Designing a minibinder against a Haloarculaceae chorismate mutase domain

The site on this chorismate mutase domain-containing protein from Haloarculaceae posed a problem of mixed chemistry. Its largely helical surface placed nonpolar side chains among acidic and basic ones, so a binder had to cover greasy patches while accommodating the charges beside them. Every structure and binding outcome here was computed, not measured.

Target sequence: MERNHTKGVDVPPQTDDPTETDLEQVRASIADIDRQITELLETRTKLAKRAGELKLQSDDHDFVDEAQSDRVVERAREYAVDRDVDENVVSAAFRLFVHMGMTAEWRDRTARETTGDAPDRL

Starting binder, 64 residues: SRREIRFLRAYLRHLRAIKRDQQALIEKFGPDSSLGIAAKEVIAAVNDEIESTKRMLEAEEAAQ

Backbone model:
Amino acid sequence: MERNHTKGVDVPPQTDDPTETDLEQVRASIADIDRQITELLETRTKLAKRAGELKLQSDDHDFVDEAQSDRVVERAREYAVDRDVDENVVSAAFRLFVHMGMTAEWRDRTARETTGDAPDRL
Amino acid sequence: SRREIRFLRAYLRHLRAIKRDQQALIEKFGPDSSLGIAAKEVIAAVNDEIESTKRMLEAEEAAQ
Repeated sequence: MERNHTKGVDVPPQTDDPTETDLEQVRASIADIDRQITELLETRTKLAKRAGELKLQSDDHDFVDEAQSDRVVERAREYAVDRDVDENVVSAAFRLFVHMGMTAEWRDRTARETTGDAPDRL
Repeated sequence: SRREIRFLRAYLRHLRAIKRDQQALIEKFGPDSSLGIAAKEVIAAVNDEIESTKRMLEAEEAAQ
């Protein structure tokens, strides 16, 4: 039996409420996941730039591979099939991640063509 | 160059694909849902990028 003081003091919300404490822990876990996602997006972007460099070395007629971009998005949809996440939301998110990579690749290529070798002058 | 024109055309098609994905989310979840509101914001930003990309493509084609 829980005995709370119910009398006439306008008490602000308690920060030690078990439900509020659990919510704070969940929020902290989500924030950590968001940090990891951001780090992975950085790594993905660096790899996209590296792929662009390799295309220049071999033949830039295939600089933009739309079929490959569609495969990336379709694979992401497939990743969602076995998980409790919406396939359409995952697909849309990965299309944006592909966009991030293409933008970085384009800026890197343009910077090299403008200055020869000055990186990241966007 | 021809290479830049091919890239800009592909980039434009990619931007349109982003837009289609966001429109599908609006249809699925509703325009007044939190996801639909976010999707409309993405569409607005993508529309601006489409216009900018079209201008870059026009300039590049004129230089050929």

The binder met the target mainly through its first helix. Each round made one or more replacements in the best design so far, called the reference.

Round 1 replaced E to N at position 4 and H to N at position 14. Binder E4 had sat near the like charge of target E113, while H14 had lain against target R95, V98, H99 and M102 and hydrogen-bonded to the H99 backbone. Grafting the pair onto the starting design greatly improved its predicted grip, and the result became the reference. N4 rested on target W106 and hydrogen-bonded to R109 and E113, while N14 kept contact with target R95 and M102. Binder F7 traded target F63 for M102 and E105. Relief of charge repulsion plausibly helped, though neither replacement was tested alone.

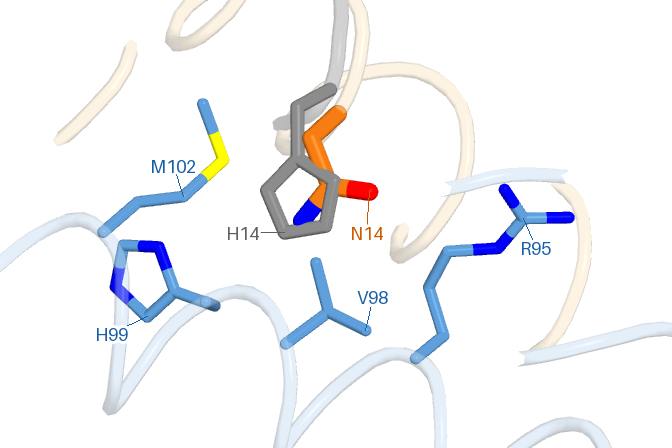
H to N at position 14 beside target R95, V98, H99 and M102, with the old side chain gray, the new one orange and target residues blue. Throughout, dashed lines are the polar contacts of just the one model drawn; the text follows the consensus of the predictions, so the two can differ.

Round 2 tried Y to M at position 11, where the tyrosine had touched target H99, M102 and T103 and hydrogen-bonded to T103. With this replacement, the binder was expected to bind more tightly, and it became the reference. M11 lay against target M102 and W106. A flexible, nonpolar chain may have fitted this patch well enough to outweigh the lost hydrogen bond.

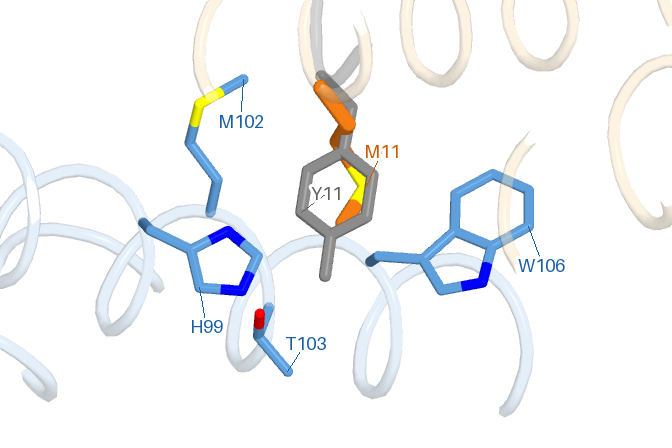
Y to M at position 11, with target H99, M102, T103 and W106.

Round 3 combined N to H at position 4 with L to H at position 25. Binder N4 had contacted target W106 and E113, and L25 had covered target N88 and V89. Predicted binding fell far below that of the reference. The binder could not be placed reliably, so no new contacts could be read. A bulkier ring at position 4 or a polar one beside target V89 could have been responsible.

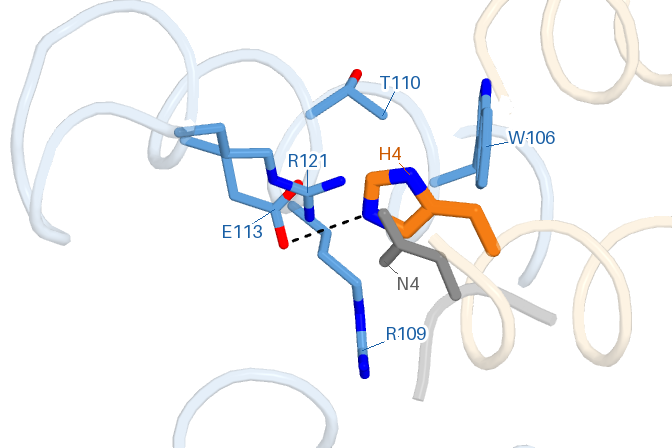
N to H at position 4, with target W106, R109, T110 and E113.

Round 4 introduced F to L at position 7, N to H at position 14 and A to V at position 17. Binder F7 had nestled among target M102, E105, W106 and R109; N14 had touched target M102 and bonded to the R95 backbone; and A17 had touched target R95. Adding these to the reference sharply loosened its modelled grip. No dependable bound arrangement emerged. Losing the aromatic ring was one possible cause, inseparable from the other replacements.

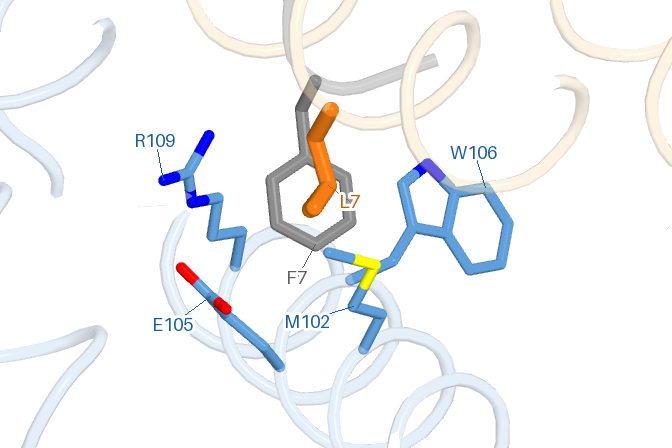
F to L at position 7, with target M102, E105, W106 and R109.

Round 5 made R to L at position 3, L to F at position 8 and A to G at position 17. Binder R3 had grazed target K55, L56, S58 and R109, while L8 had met target W106 and A17 target R95. The resulting binder was expected to bind much less tightly. L3 reached target R109 and F8 stayed on target W106, but G17 nearly lost target R95, and binder N4 lost its bond to target E113. Glycine may also have destabilized the helix.

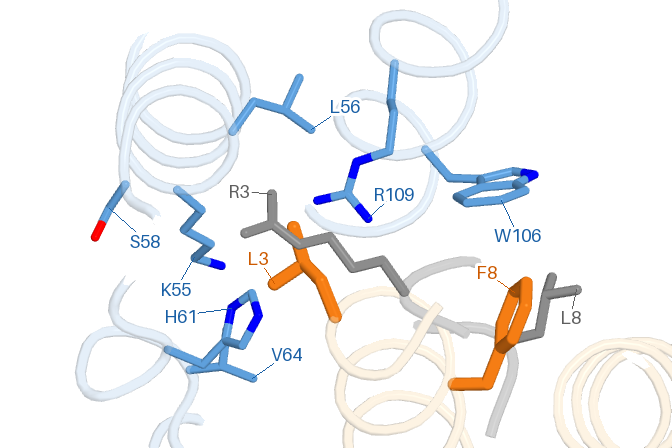
R to L at position 3 and L to F at position 8, with target K55, L56, S58, W106 and R109.

Round 6 brought F to Y at position 7, L to H at position 15 and D to E at position 21. Binder F7 had occupied the patch around target W106, L15 had leaned on target H99, and D21 had touched target A92 and formed a salt bridge with R95. Computed binding was far down against the reference. The complex was too uncertain for contacts to explain why, although making nonpolar contact residues more polar may have been costly.

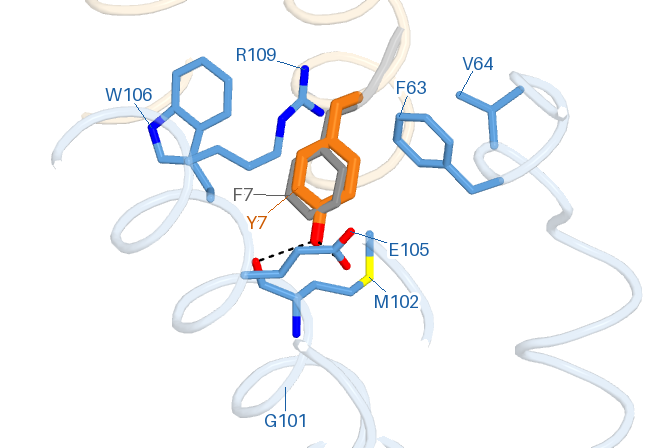
F to Y at position 7, with target F63, V64, M102, E105, W106 and R109.

Round 7 tested R to V at position 6, F to Y at position 7 and L to H at position 35. Binder R6 had formed a salt bridge with target D62, F7 had spanned target M102, E105, W106 and R109, and L35 had brushed target V89. Grafting on this set greatly weakened the predicted grip. V6 met target V64 instead, and H35 stayed peripheral. Y7 hydrogen-bonded to target E105 and R109 but left M102, while binder N4 lost target W106 and E113. The new bonds apparently did not repay these losses.

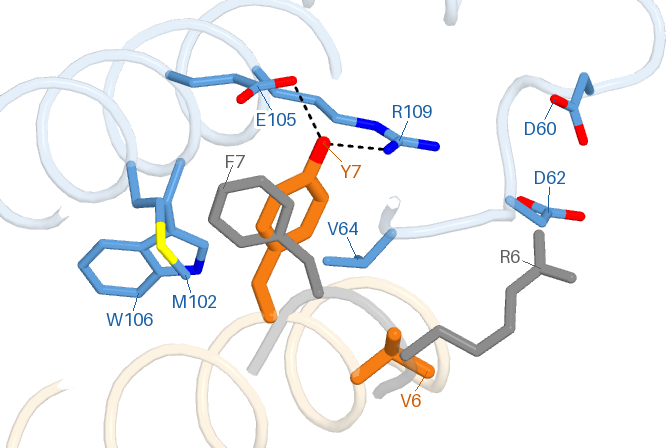
F to Y at position 7 and R to V at position 6, with target D62, V64, M102, E105, W106 and R109.

Round 8 tried M to D at position 56, on the second helix, where methionine had touched target W106. With aspartate there, the binder was expected to bind about as tightly, and the reference was retained. D56 hydrogen-bonded to target W106, while binder E60 approached both target W106 and the like-charged E113, and binder E49 lost target H99. Gains and losses may have cancelled.

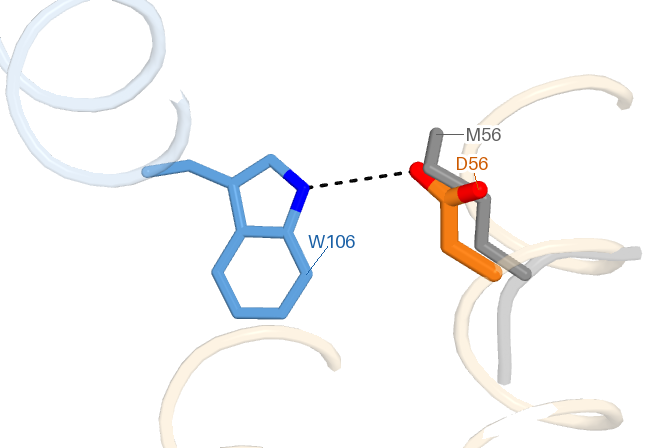
M to D at position 56, with target W106.

Round 9 paired L to Y at position 15 with L to T at position 25. The former leucine had rested on target H99, the latter on target N88 and V89. Predicted binding dropped steeply relative to the reference. Without a trustworthy placement of the binder, crowding by tyrosine and poorer nonpolar coverage by threonine remained only conjectures.

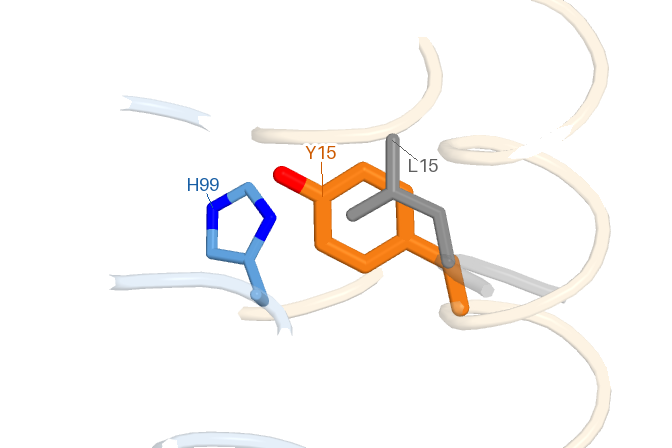
L to Y at position 15, with target H99.

Round 10 made R to F at position 3 and F to W at position 29. Binder R3 had skimmed target K55, L56, S58 and R109, and F29 had pressed against target V89. Putting both into the reference loosened its modelled grip. F3 gained packing against target L56, D62 and R109, but W29 left target V89 and only grazed D86. The larger ring may have fitted poorly at that end of the helix.

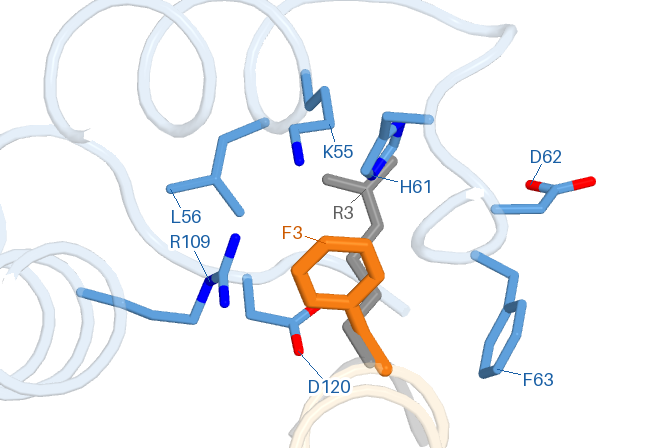
R to F at position 3, with target K55, L56, D62 and R109.

Round 11 combined L to V at position 15, A to L at position 17 and E to D at position 49. Binder L15 and E49 had both touched target H99, E49 with a hydrogen bond, and A17 had touched target R95. With all three, the binder was expected to bind more tightly, and it became the reference. Each new residue kept its partner, and D49 preserved the hydrogen bond. Binder N4 regained a bond to target R109, M11 shifted from target W106 to T103, and D21 lost its salt bridge to target R95. Shorter chains around target H99 or fuller coverage of R95 may have helped, but neither was isolated.

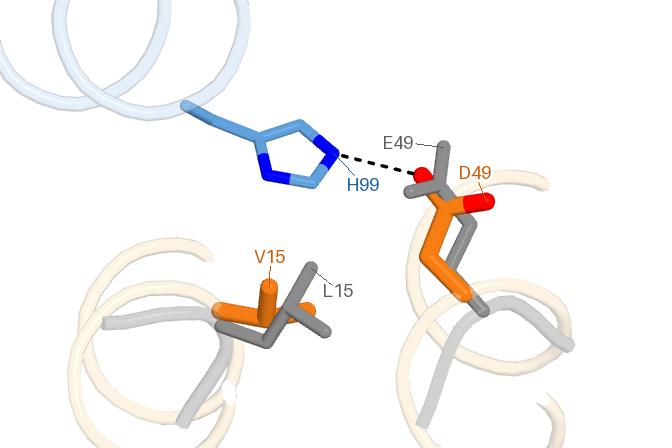
E to D at position 49 and L to V at position 15, with target H99.

Round 12 tried N to Y at position 4, where asparagine had rested on target W106 and hydrogen-bonded to R109 and E113. Computed binding was far lower than for the reference. Y4 touched all three target residues and still bonded to E113, but the R109 hydrogen bond disappeared, as did the packing of binder R3 against target L56. This lone replacement suggested that a compact amide suited the charged pair better than a large ring.

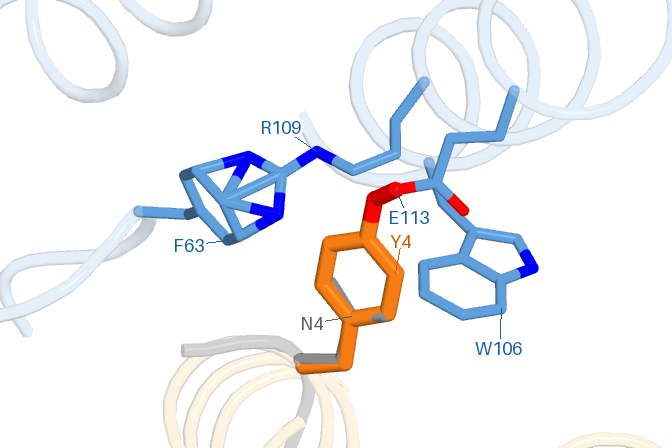
N to Y at position 4, with target F63, W106, R109 and E113.

Round 13 introduced R to Q at position 9, F to H at position 29 and L to F at position 35. Binder R9 had scarcely reached target E66, while F29 had covered target V89 and L35 had brushed it. Grafting these onto the reference weakened its predicted grip. Q9 remained marginal, H29 made no lasting contact, and F35 took over target V89. Binder N14, D21 and L25 also lost some packing, so a ring supplied from the second helix seemed an incomplete substitute for F29.

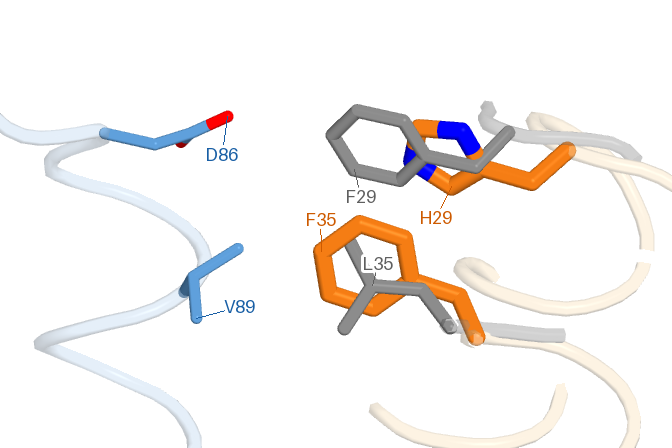
F to H at position 29 and L to F at position 35, with target D86 and V89.

Round 14 tested F to I at position 7, M to V at position 11 and D to N at position 49. Binder F7 had contacted target M102, E105, W106 and R109, M11 had met target M102 and T103, and D49 had bonded to target H99. With this set, the binder was expected to bind far less tightly. No reliable complex was obtained. The beta-branched residues may have lacked the reach to cover target M102, or suited the helix poorly.

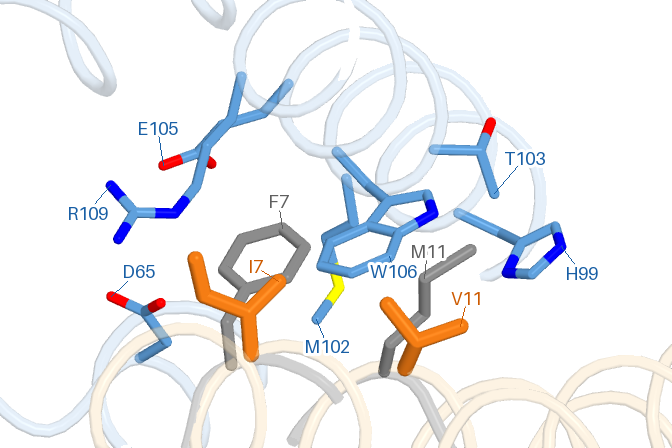
F to I at position 7 and M to V at position 11, with target M102, T103, E105, W106 and R109.

Round 15 repeated M to D at position 56 in the current reference, where methionine still lay against target W106. Predicted binding was essentially flat, and the replacement was not kept. D56 again hydrogen-bonded to target W106, suggesting that either polar or nonpolar contact could serve here.

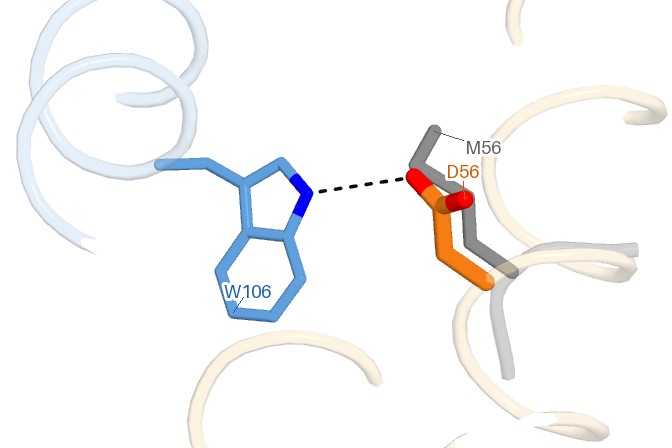
M to D at position 56, beside target W106.

Round 16 paired D to M at position 21 with V to I at position 46. Binder D21 had touched target A92, while V46 had no persistent partner on the target. Adding the pair left the modelled grip about unchanged, and the reference stood. M21 spread over target S91, A92 and R95, and I46 just reached target H99. The contacts did not explain why broader packing brought no gain.

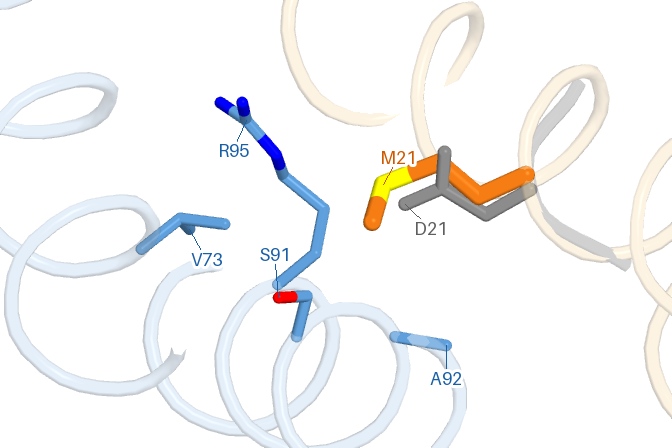
D to M at position 21, with target V73, S91, A92 and R95.

The best design was the reference from round 11, predicted to bind far better than the start, with a confidently modelled interface. It carried N4 and N14 from round 1, M11 from round 2, and V15, L17 and D49 from round 11.

Final binder: SRRNIRFLRAMLRNVRLIKRDQQALIEKFGPDSSLGIAAKEVIAAVNDDIESTKRMLEAEEAAQ

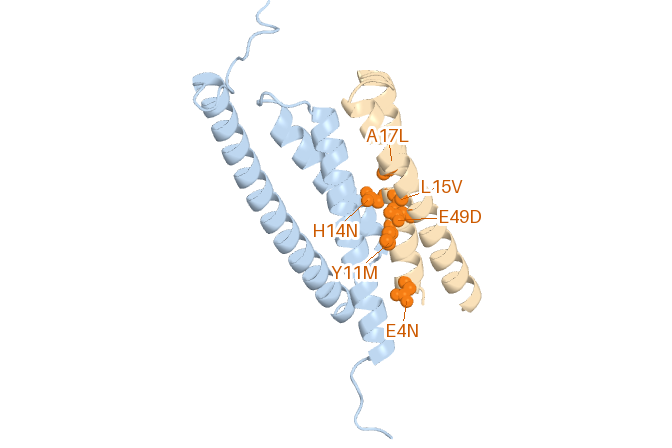
The whole final complex, with the target pale blue, the binder pale orange and side chains that differ from the start as orange spheres.

The predictions favored a first helix that matched the target's chemistry patch by patch. At one end, they preferred a small neutral amide at binder position 4 for target R109 and E113, with phenylalanine at 7, leucine at 8 and methionine at 11 over the target's M102 and W106 patch. In the middle, binder N14, L17 and the untested I18 met target R95, while compact V15 and the second helix's hydrogen-bonding D49 met target H99. At the other end, nonpolar binder L25 and F29 covered target V89. Binder position 56 tolerated aspartate, and position 21 tolerated methionine alongside isoleucine at 46.

The clearest thing to avoid in the binder was tyrosine at position 4. Replacing F7, L25 or F29, putting a ring at 15 or putting glycine at 17 also accompanied weaker predicted binding, though always in combination with other replacements. Overall, the predictions favored keeping the nonpolar patches covered and the polar partners compact over simply adding bulk or hydrogen bonds.